# Design review: a nanobody against a DUF2922 protein

The target is a DUF2922 domain-containing protein from Clostridiaceae.

Target sequence: MADKSLLMTFVNTEGKKVGLRIDNIKENLTEAEISQAMDLILAKNIFNSSGGELKIKDSAQIVEKNVSKFDMRQL

Starting nanobody, numbered sequentially along the chain: QVQLVESGGGLVQAGGSLRLSCAASGSISKFGFAGWYRQAPGKQRELVAAIPGVTLTIYADSVKGRFTLSRDNAKNTVYLQMNSLKPEDTAVYYCNVFDGLDYWGQGTQVTVSS

Backbone model:
């Protein structure tokens, strides 16, 4: 079965990379939709921590897991 | 000017369910960000769940798998379905939408008794 996750990476005010992962994303997620979501996350400052505010969109990755099952009872 | 009206809060026993509703006075489809925050007495307000854009939903780790956020653009309403409630979920829950300006509801009390 395919599972898709989105990993969004930001840079905080200390220059450190901060990742946010979202599981079970929809099949037709576009680059523009990802960029808009990251902009909203920055504007809302959801991940403001002791490392400072998130300031810069760095990157985003869609990670897909595929599983192939083999029935070994008959070998 | 957007007004948000929350409903659905109340007293519930642990393990129970509640559904919070947030009705907007205008079209909610215009807001790129919609979500729920909560604040318990003596604690900081924290994010519970949000839709930052159209297709993504973010949950706090403490509610993942138990709470479901959705929005109904035809009804101009944002919903928070809360299942398997725990006493630590007790808080005032605030609806929030954002389009460059924040809009907040007045809050609805959720109390989970053990």
């Amino acid at each position: 079965m395919a599972d898709k996750s989105l990993l969004m990476t930001f840079v905080n005010t200390e220059g450190k990379k901060v990742g946010l992962r979202i599981d079970n994303i929809k099949e037709n997620l576009t680059e523009a939709e990802i960029s808009q979501a990251m902009d909203l996350i920055l504007a809302k400052n959801i991940f403001n921590s002791s490392g400072g505010e998130l300031k810069i969109k760095d990157s985003a990755q869609i990670v897909e897991k595929n599983v192939s099952k083999f029935d070994m009872r008959q070998l | 000017q957007v007004q948000l009206v929350e409903s659905g809060g109340g007293l519930v026993q642990a393990g129970g369910s509640l559904r919070l509703s947030c009705a907007a006075s205008g079209s909610i489809s215009k807001f790129g960000f919609a979500g729920w925050y909560r604040q318990a007495p003596g604690k900081q307000r924290e994010l519970v769940a949000a839709i930052p854009g159209v297709t993504l939903t973010i949950y706090a780790d403490s509610v993942k798998g138990r709470f479901t956020l959705s929005r109904d653009n035809a009804k101009n309403t944002v919903y928070l379905q809360m299942n398997s409630l725990k006493p630590e979920d007790t808080a005032v829950y605030y609806c929030n939408v954002f389009d460059g300006l924040d809009y907040w509801g007045q809050g609805t009390q959720v109390t989970v008794s053990s």

All structures and binding effects described here are predicted by computation, and none has been measured.

## Round 1: Thr57Tyr and Phe98Tyr

With Thr57Tyr in CDR2 and Phe98Tyr in CDR3, the nanobody is predicted to bind more tightly than the starting design. Tyr98 lies against the target's helical Leu40, Ala43 and Lys44, as phenylalanine did, and position 57 only grazes target Ile22 before and after. These unchanged contacts do not reveal which mutation helps. Both are kept, and this design becomes the parent.

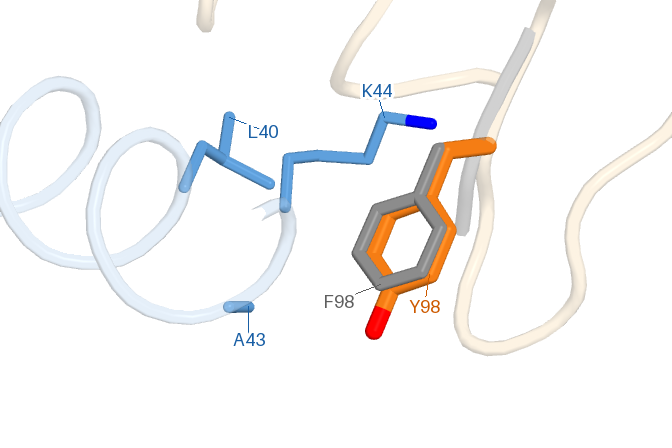
Phe98Tyr is shown with the old side chain in gray, the new one in orange, and target Leu40, Ala43 and Lys44 in blue. Here and below, any dashes link polar atoms that lie close in one sampled model; the discussion ignores those that don't recur across predictions.

## Round 2: Gly53Leu

Gly53Leu, in CDR2, is predicted to bind more weakly than the parent. The glycine sits just within reach of target Gln36 and Leu40, while the leucine variant cannot be placed reliably. The loop, with its present neighboring residues, may struggle to accommodate the side chain. The parent stays unchanged.

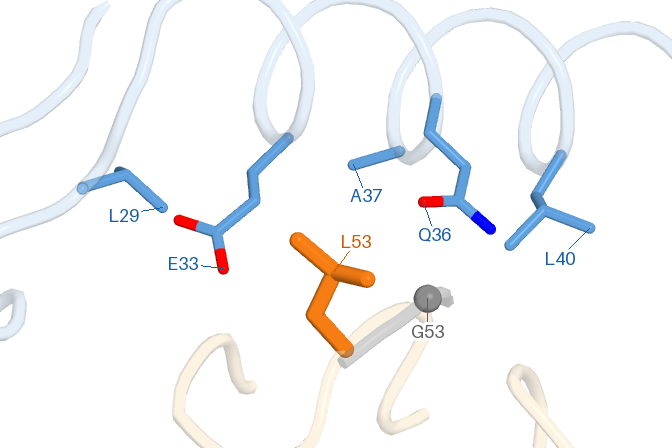
Gly53Leu is shown with target Leu29, Glu33, Gln36, Ala37 and Leu40.

## Round 3: Phe33Tyr and Asn96Ile

Pairing Phe33Tyr in CDR1 with Asn96Ile in CDR3 gives a design predicted to bind far more weakly. In the parent, Phe33 rests on target Leu40, Lys44 and Ile46, and Asn96 hydrogen-bonds to that same lysine. The variant has no dependable bound model. Isoleucine's side chain cannot form the hydrogen bond, and tyrosine brings a hydroxyl to a largely nonpolar patch, so either could be responsible. Both are dropped.

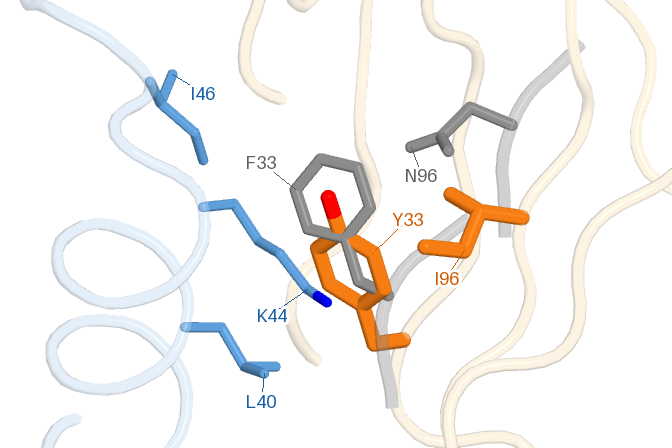
Phe33Tyr and Asn96Ile appear beside target Leu40, Lys44 and Ile46.

## Round 4: Tyr57Asn

Tyr57Asn leaves predicted binding about the same. Both residues merely brush target Ile22, which suggests that the aromatic ring contributes little at this CDR2 position. The parent keeps Tyr57.

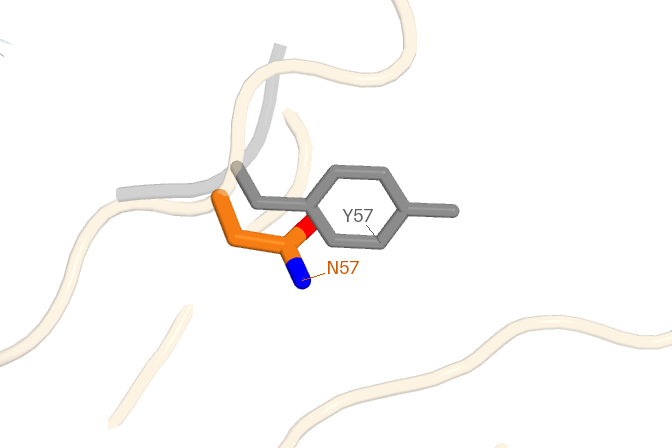
Tyr57Asn is shown with no target residue near enough to draw.

## Round 5: Gly53Trp and Tyr98Glu

The design carrying Gly53Trp and Tyr98Glu is predicted to bind much more weakly, and is set aside. Its position on the target is uncertain. Glutamate removes the ring that covers target Leu40, Ala43 and Lys44, and any attraction to the lysine seems insufficient to rescue the pair. Tryptophan may also crowd target Gln36 and Leu40, which glycine hardly touches.

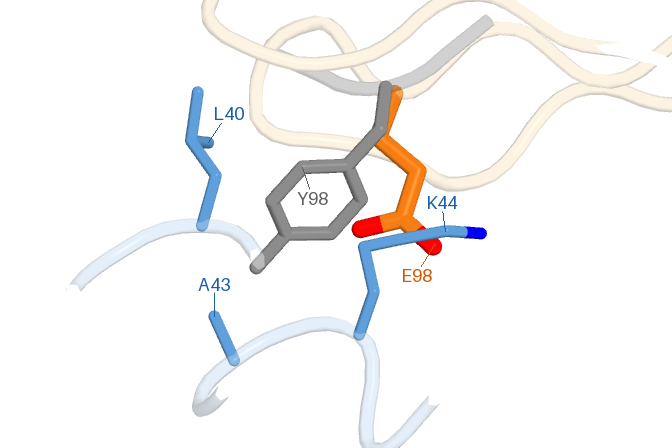
Tyr98Glu is overlaid on the parent's pose beside target Leu40, Ala43 and Lys44.

## Round 6: Phe33Val and Thr55Val

With Phe33Val in CDR1 and Thr55Val in CDR2, the design is predicted to bind about as tightly as the parent. Val33 retains target Leu40 and Lys44 but loses Ile46, while Val55 keeps target Lys26 and adds Glu33.

Elsewhere, binder Ile58 trades target Ile41 for Ile46, and binder Tyr37 gains a hydrogen bond to target Lys44. Binder Tyr98 leaves target Leu40 and hydrogen-bonds to the backbone of Ala43. Gains and losses appear to balance, and neither mutation is adopted.

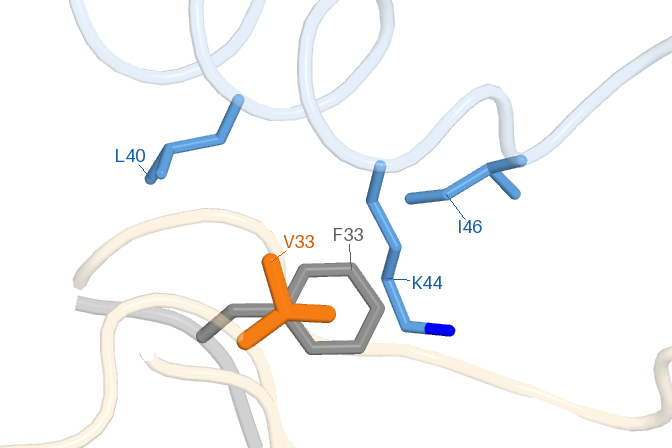
Phe33Val is drawn with target Leu40, Lys44 and Ile46.

## Round 7: Thr55Val and Tyr98Phe

Thr55Val together with Tyr98Phe makes no appreciable difference to predicted binding. Valine extends position 55's contacts from target Lys26 to Leu29 and Glu33 as well. Phe98 covers target Leu40, Ala43 and Lys44 just as tyrosine does. The hydroxyl therefore looks dispensable here, although the valine could be masking its loss. The parent stands.

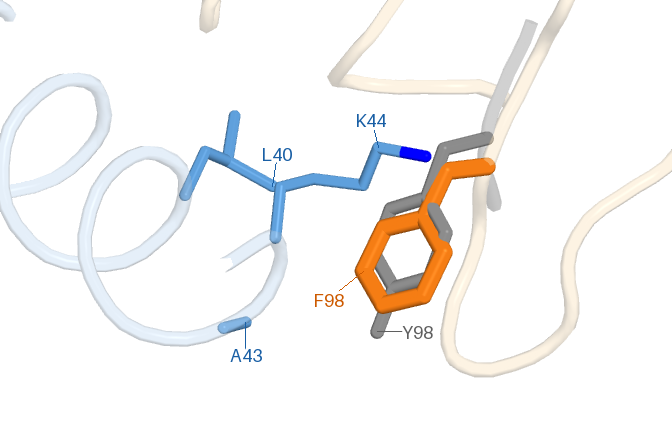
Tyr98Phe appears next to target Leu40, Ala43 and Lys44.

## Round 8: Tyr57His and Asn96Tyr

Far weaker binding is predicted for Tyr57His with Asn96Tyr, and both are discarded. No trustworthy bound arrangement emerges. Because position 57 scarcely meets target Ile22 and has already tolerated asparagine, the likelier cause is at 96, where a bulky ring replaces the small amide bonded to target Lys44.

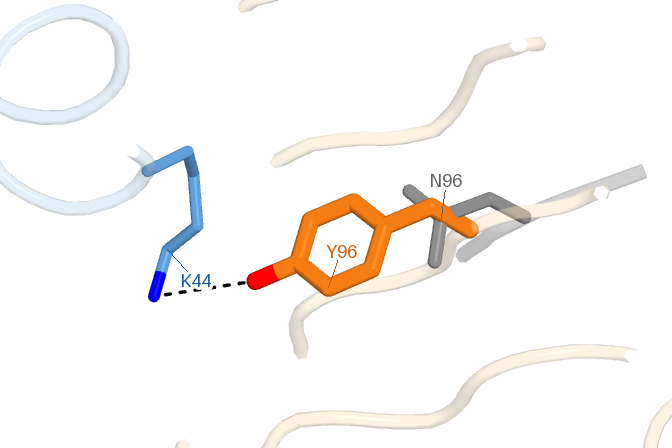
Asn96Tyr is shown with target Lys44.

## Round 9: Tyr98Gln

On its own, Tyr98Gln yields a nanobody predicted to bind far more weakly. The parent's ring spans target Leu40, Ala43 and Lys44, whereas the variant's contacts cannot be assigned with confidence. A flexible, polar glutamine is probably a poor substitute for a broad aromatic face against leucine, alanine and the hydrocarbon stem of lysine. Tyr98 stays.

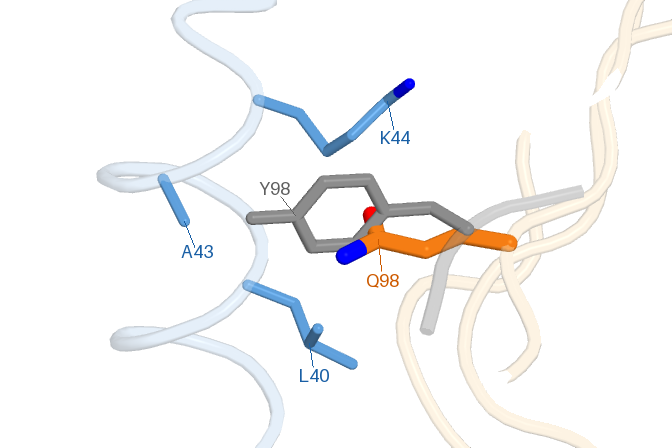
Tyr98Gln is drawn beside target Leu40, Ala43 and Lys44.

## Round 10: Thr55Lys and Leu56Tyr

After the CDR2 mutations Thr55Lys and Leu56Tyr, the design is predicted to bind more weakly. The parent sets Thr55 against target Lys26 and Leu56 among hydrophobic target residues including Ile22 and Leu29. The variant lacks a reliable pose, but repulsion between the lysines or a poor fit for the larger tyrosine would each be plausible. Neither mutation is kept.

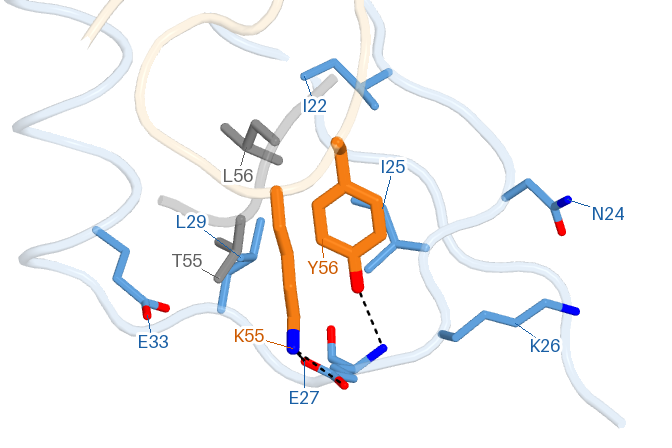
Leu56Tyr and Thr55Lys are shown with target residues including Ile22, Ile25, Lys26, Leu29 and Glu33.

## Round 11: Phe33Lys

The Phe33Lys variant is predicted to bind much more weakly. Phenylalanine offers a nonpolar surface to target Leu40, Lys44 and Ile46, and with lysine no convincing complex forms in the model. A positive charge probably suits neither the hydrophobic residues nor the target's own lysine. The parent retains Phe33.

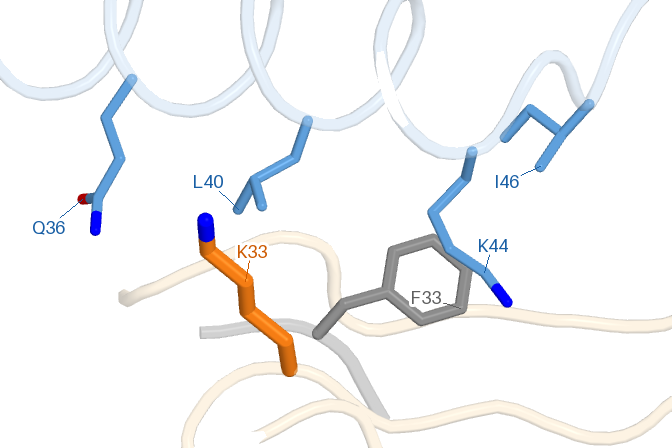
Phe33Lys is superimposed on the parent's pose near target Gln36, Leu40, Lys44 and Ile46.

## Round 12: Phe33Arg and Val54Ile

Combining Phe33Arg with Val54Ile in CDR2 sharply weakens predicted binding, so the parent is unchanged. The variant's placement is unresolved. Binder Val54 only skims target Gln36, and isoleucine is a conservative replacement. Suspicion falls mainly on arginine, which would bring positive charge to target Leu40, Lys44 and Ile46, though this round does not separate the two.

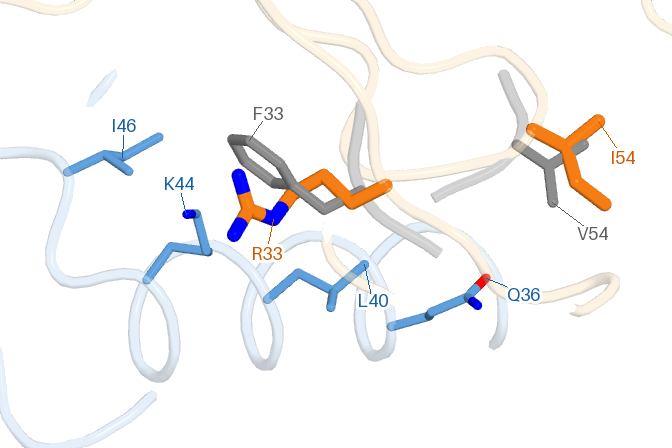
Phe33Arg and Val54Ile are laid over the parent's pose with target Gln36, Leu40, Lys44 and Ile46.

## Round 13: Pro52Leu

Pro52Leu, in CDR2, is predicted to bind more tightly and becomes the new parent. Leucine preserves proline's contacts with target Ala37 and Ile41 and also reaches Leu40, although binder Ile58 loses touch with target Ile41. The gain may come from fuller coverage of the helix's hydrophobic face, or from freeing the loop of proline's backbone constraint.

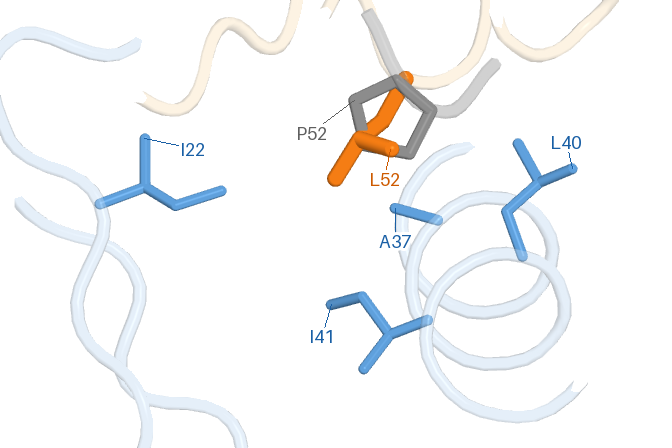
Pro52Leu appears with target Ile22, Ala37, Leu40 and Ile41.

## Round 14: Gly53Leu and Ile58Leu

Adding Gly53Leu and Ile58Leu gives a design predicted to bind more tightly, and both carry forward. Where glycine made only glancing contact, Leu53 lies along target Glu33, Gln36, Ala37 and Leu40. Leu58 keeps target Ile22 and adds Phe47. In exchange, binder Leu52 gives up target Ala37 and Leu40, and binder Leu56 loses target Leu6.

Gly53Leu alone was unfavorable in round 2. Replacing Pro52 may have let the loop accommodate it, but Ile58Leu could also account for the gain.

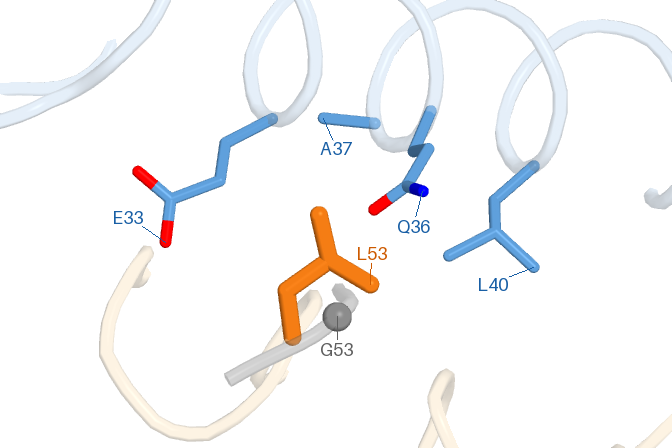
Gly53Leu is drawn alongside target Glu33, Gln36, Ala37 and Leu40.

## Round 15: Tyr98Phe and Asp102Thr

With Tyr98Phe and Asp102Thr in CDR3, the nanobody is predicted to bind far more weakly. Asp102's salt bridge to target Lys44 gives way to a faint threonine contact, and Phe98 holds target Leu40 and Lys44 but loses Ala43. Binder Leu52 regains target Leu40, while binder Lys64 comes close to the like-charged target Arg21. Since Phe98 was tolerated in round 7, the missing salt bridge is the more probable cause. The pair is rejected.

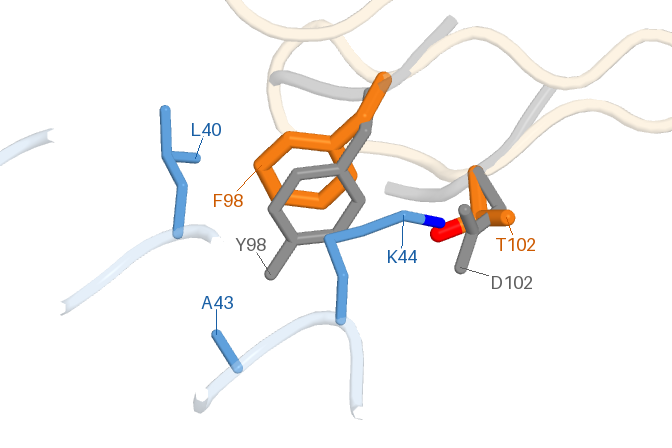
Tyr98Phe and Asp102Thr are shown with target Leu40, Ala43 and Lys44.

## Round 16: Gly32Ile and Asn96Glu

Predicted binding falls steeply with Gly32Ile in CDR1 and Asn96Glu, and neither is retained. In the parent, Gly32 grazes target Leu40 and Asn96 hydrogen-bonds to target Lys44; the variant has no well-defined pose. Glutamate could in principle pair with the lysine, but it may be too long for the site, or isoleucine may distort a loop that relies on glycine's flexibility.

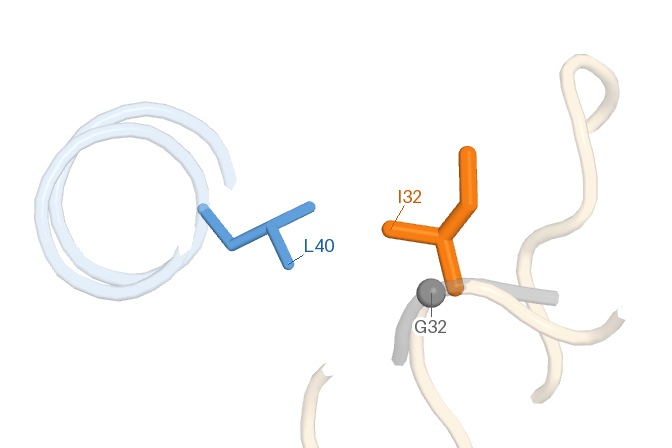
Gly32Ile is overlaid on the parent's pose next to target Leu40.

## Round 17: Thr55Gln and Asn96Trp

Thr55Gln with Asn96Trp is predicted to bind much more weakly. No reliable complex is available to inspect. Binder Thr55 by now makes only marginal contact with target Lys26, so the larger disturbance is probably tryptophan, which adds considerable bulk in place of the amide bonded to target Lys44. The parent remains as it is.

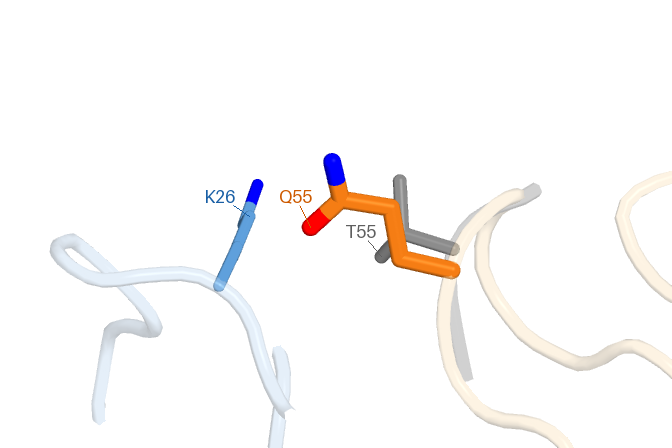
Thr55Gln is placed on the parent's pose beside target Lys26.

## Round 18: Leu53Tyr

The Leu53Tyr design is predicted to bind more weakly. Tyrosine still meets target Gln36, Ala37 and Leu40 but loses Glu33. Binder Phe33 and Leu52 both pick up target Leu40, while binder Leu56 loses target Ile25. The larger, stiffer side chain seems to shift CDR2 into a less favorable fit, and Leu53 stays.

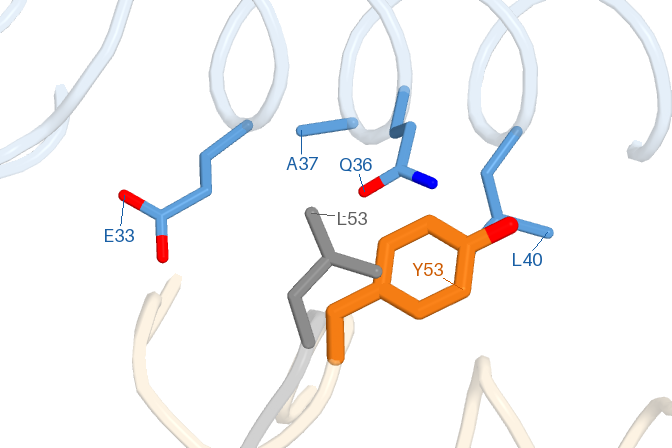
Leu53Tyr appears with target Glu33, Gln36, Ala37 and Leu40.

## Round 19: Phe33Leu

Phe33Leu is predicted to bind about as tightly as the parent. Leucine keeps target Lys44 and loses Ile46, while binder Asp102 gains packing against the lysine. As in round 6, a smaller hydrophobic residue appears adequate here. With no clear gain, Phe33 is retained.

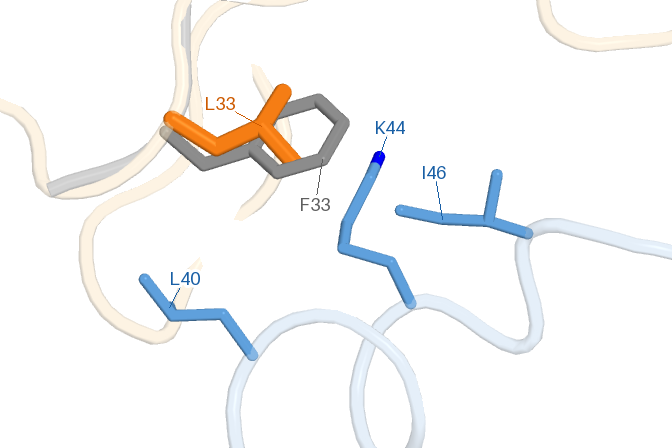
Phe33Leu is shown beside target Leu40, Lys44 and Ile46.

## The resulting design

The best design overall is the parent from round 14, carrying Pro52Leu, Gly53Leu, Thr57Tyr, Ile58Leu and Phe98Tyr. It is predicted to bind far more tightly than the starting nanobody, with moderate confidence in the modelled interface.

Final sequence: QVQLVESGGGLVQAGGSLRLSCAASGSISKFGFAGWYRQAPGKQRELVAAILLVTLYLYADSVKGRFTLSRDNAKNTVYLQMNSLKPEDTAVYYCNVYDGLDYWGQGTQVTVSS

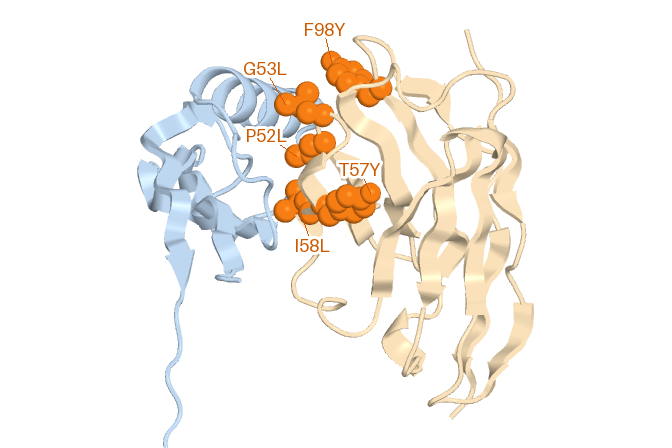
The final complex shows the target in pale blue and the nanobody in pale orange, with side chains that differ from the start as orange spheres.

## What this target wants from a binder

The predictions favor aliphatic side chains across CDR2. Binder Leu52 meets target Ile41, and Leu53 follows the target helix from Glu33 to Leu40. Binder Leu56 covers target Ile22, Ile25 and Leu29, while Leu58 bridges target Ile22 and Phe47. Framework Leu47 extends this surface onto target Ile46 and Phe47. Context matters, as Leu53 appears in an improved design only alongside Leu52 and Leu58.

Around target Lys44, the predictions favor an aromatic ring at binder position 98, a hydrophobic residue at 33, a hydrogen bond from Asn96 and a salt bridge from Asp102. Every design that replaces either of the last two is predicted to bind far more weakly, although each also carries a second mutation. Binder positions 55 and 57 look more permissive, accepting valine and asparagine respectively.

The clearest things to avoid, according to the predictions, are positive charge at 33, a polar nonaromatic residue at 98 and tyrosine in place of Leu53. Paired mutations also argue, less directly, against tryptophan at 53, Lys55 with Tyr56, and disturbing Asn96 or Asp102.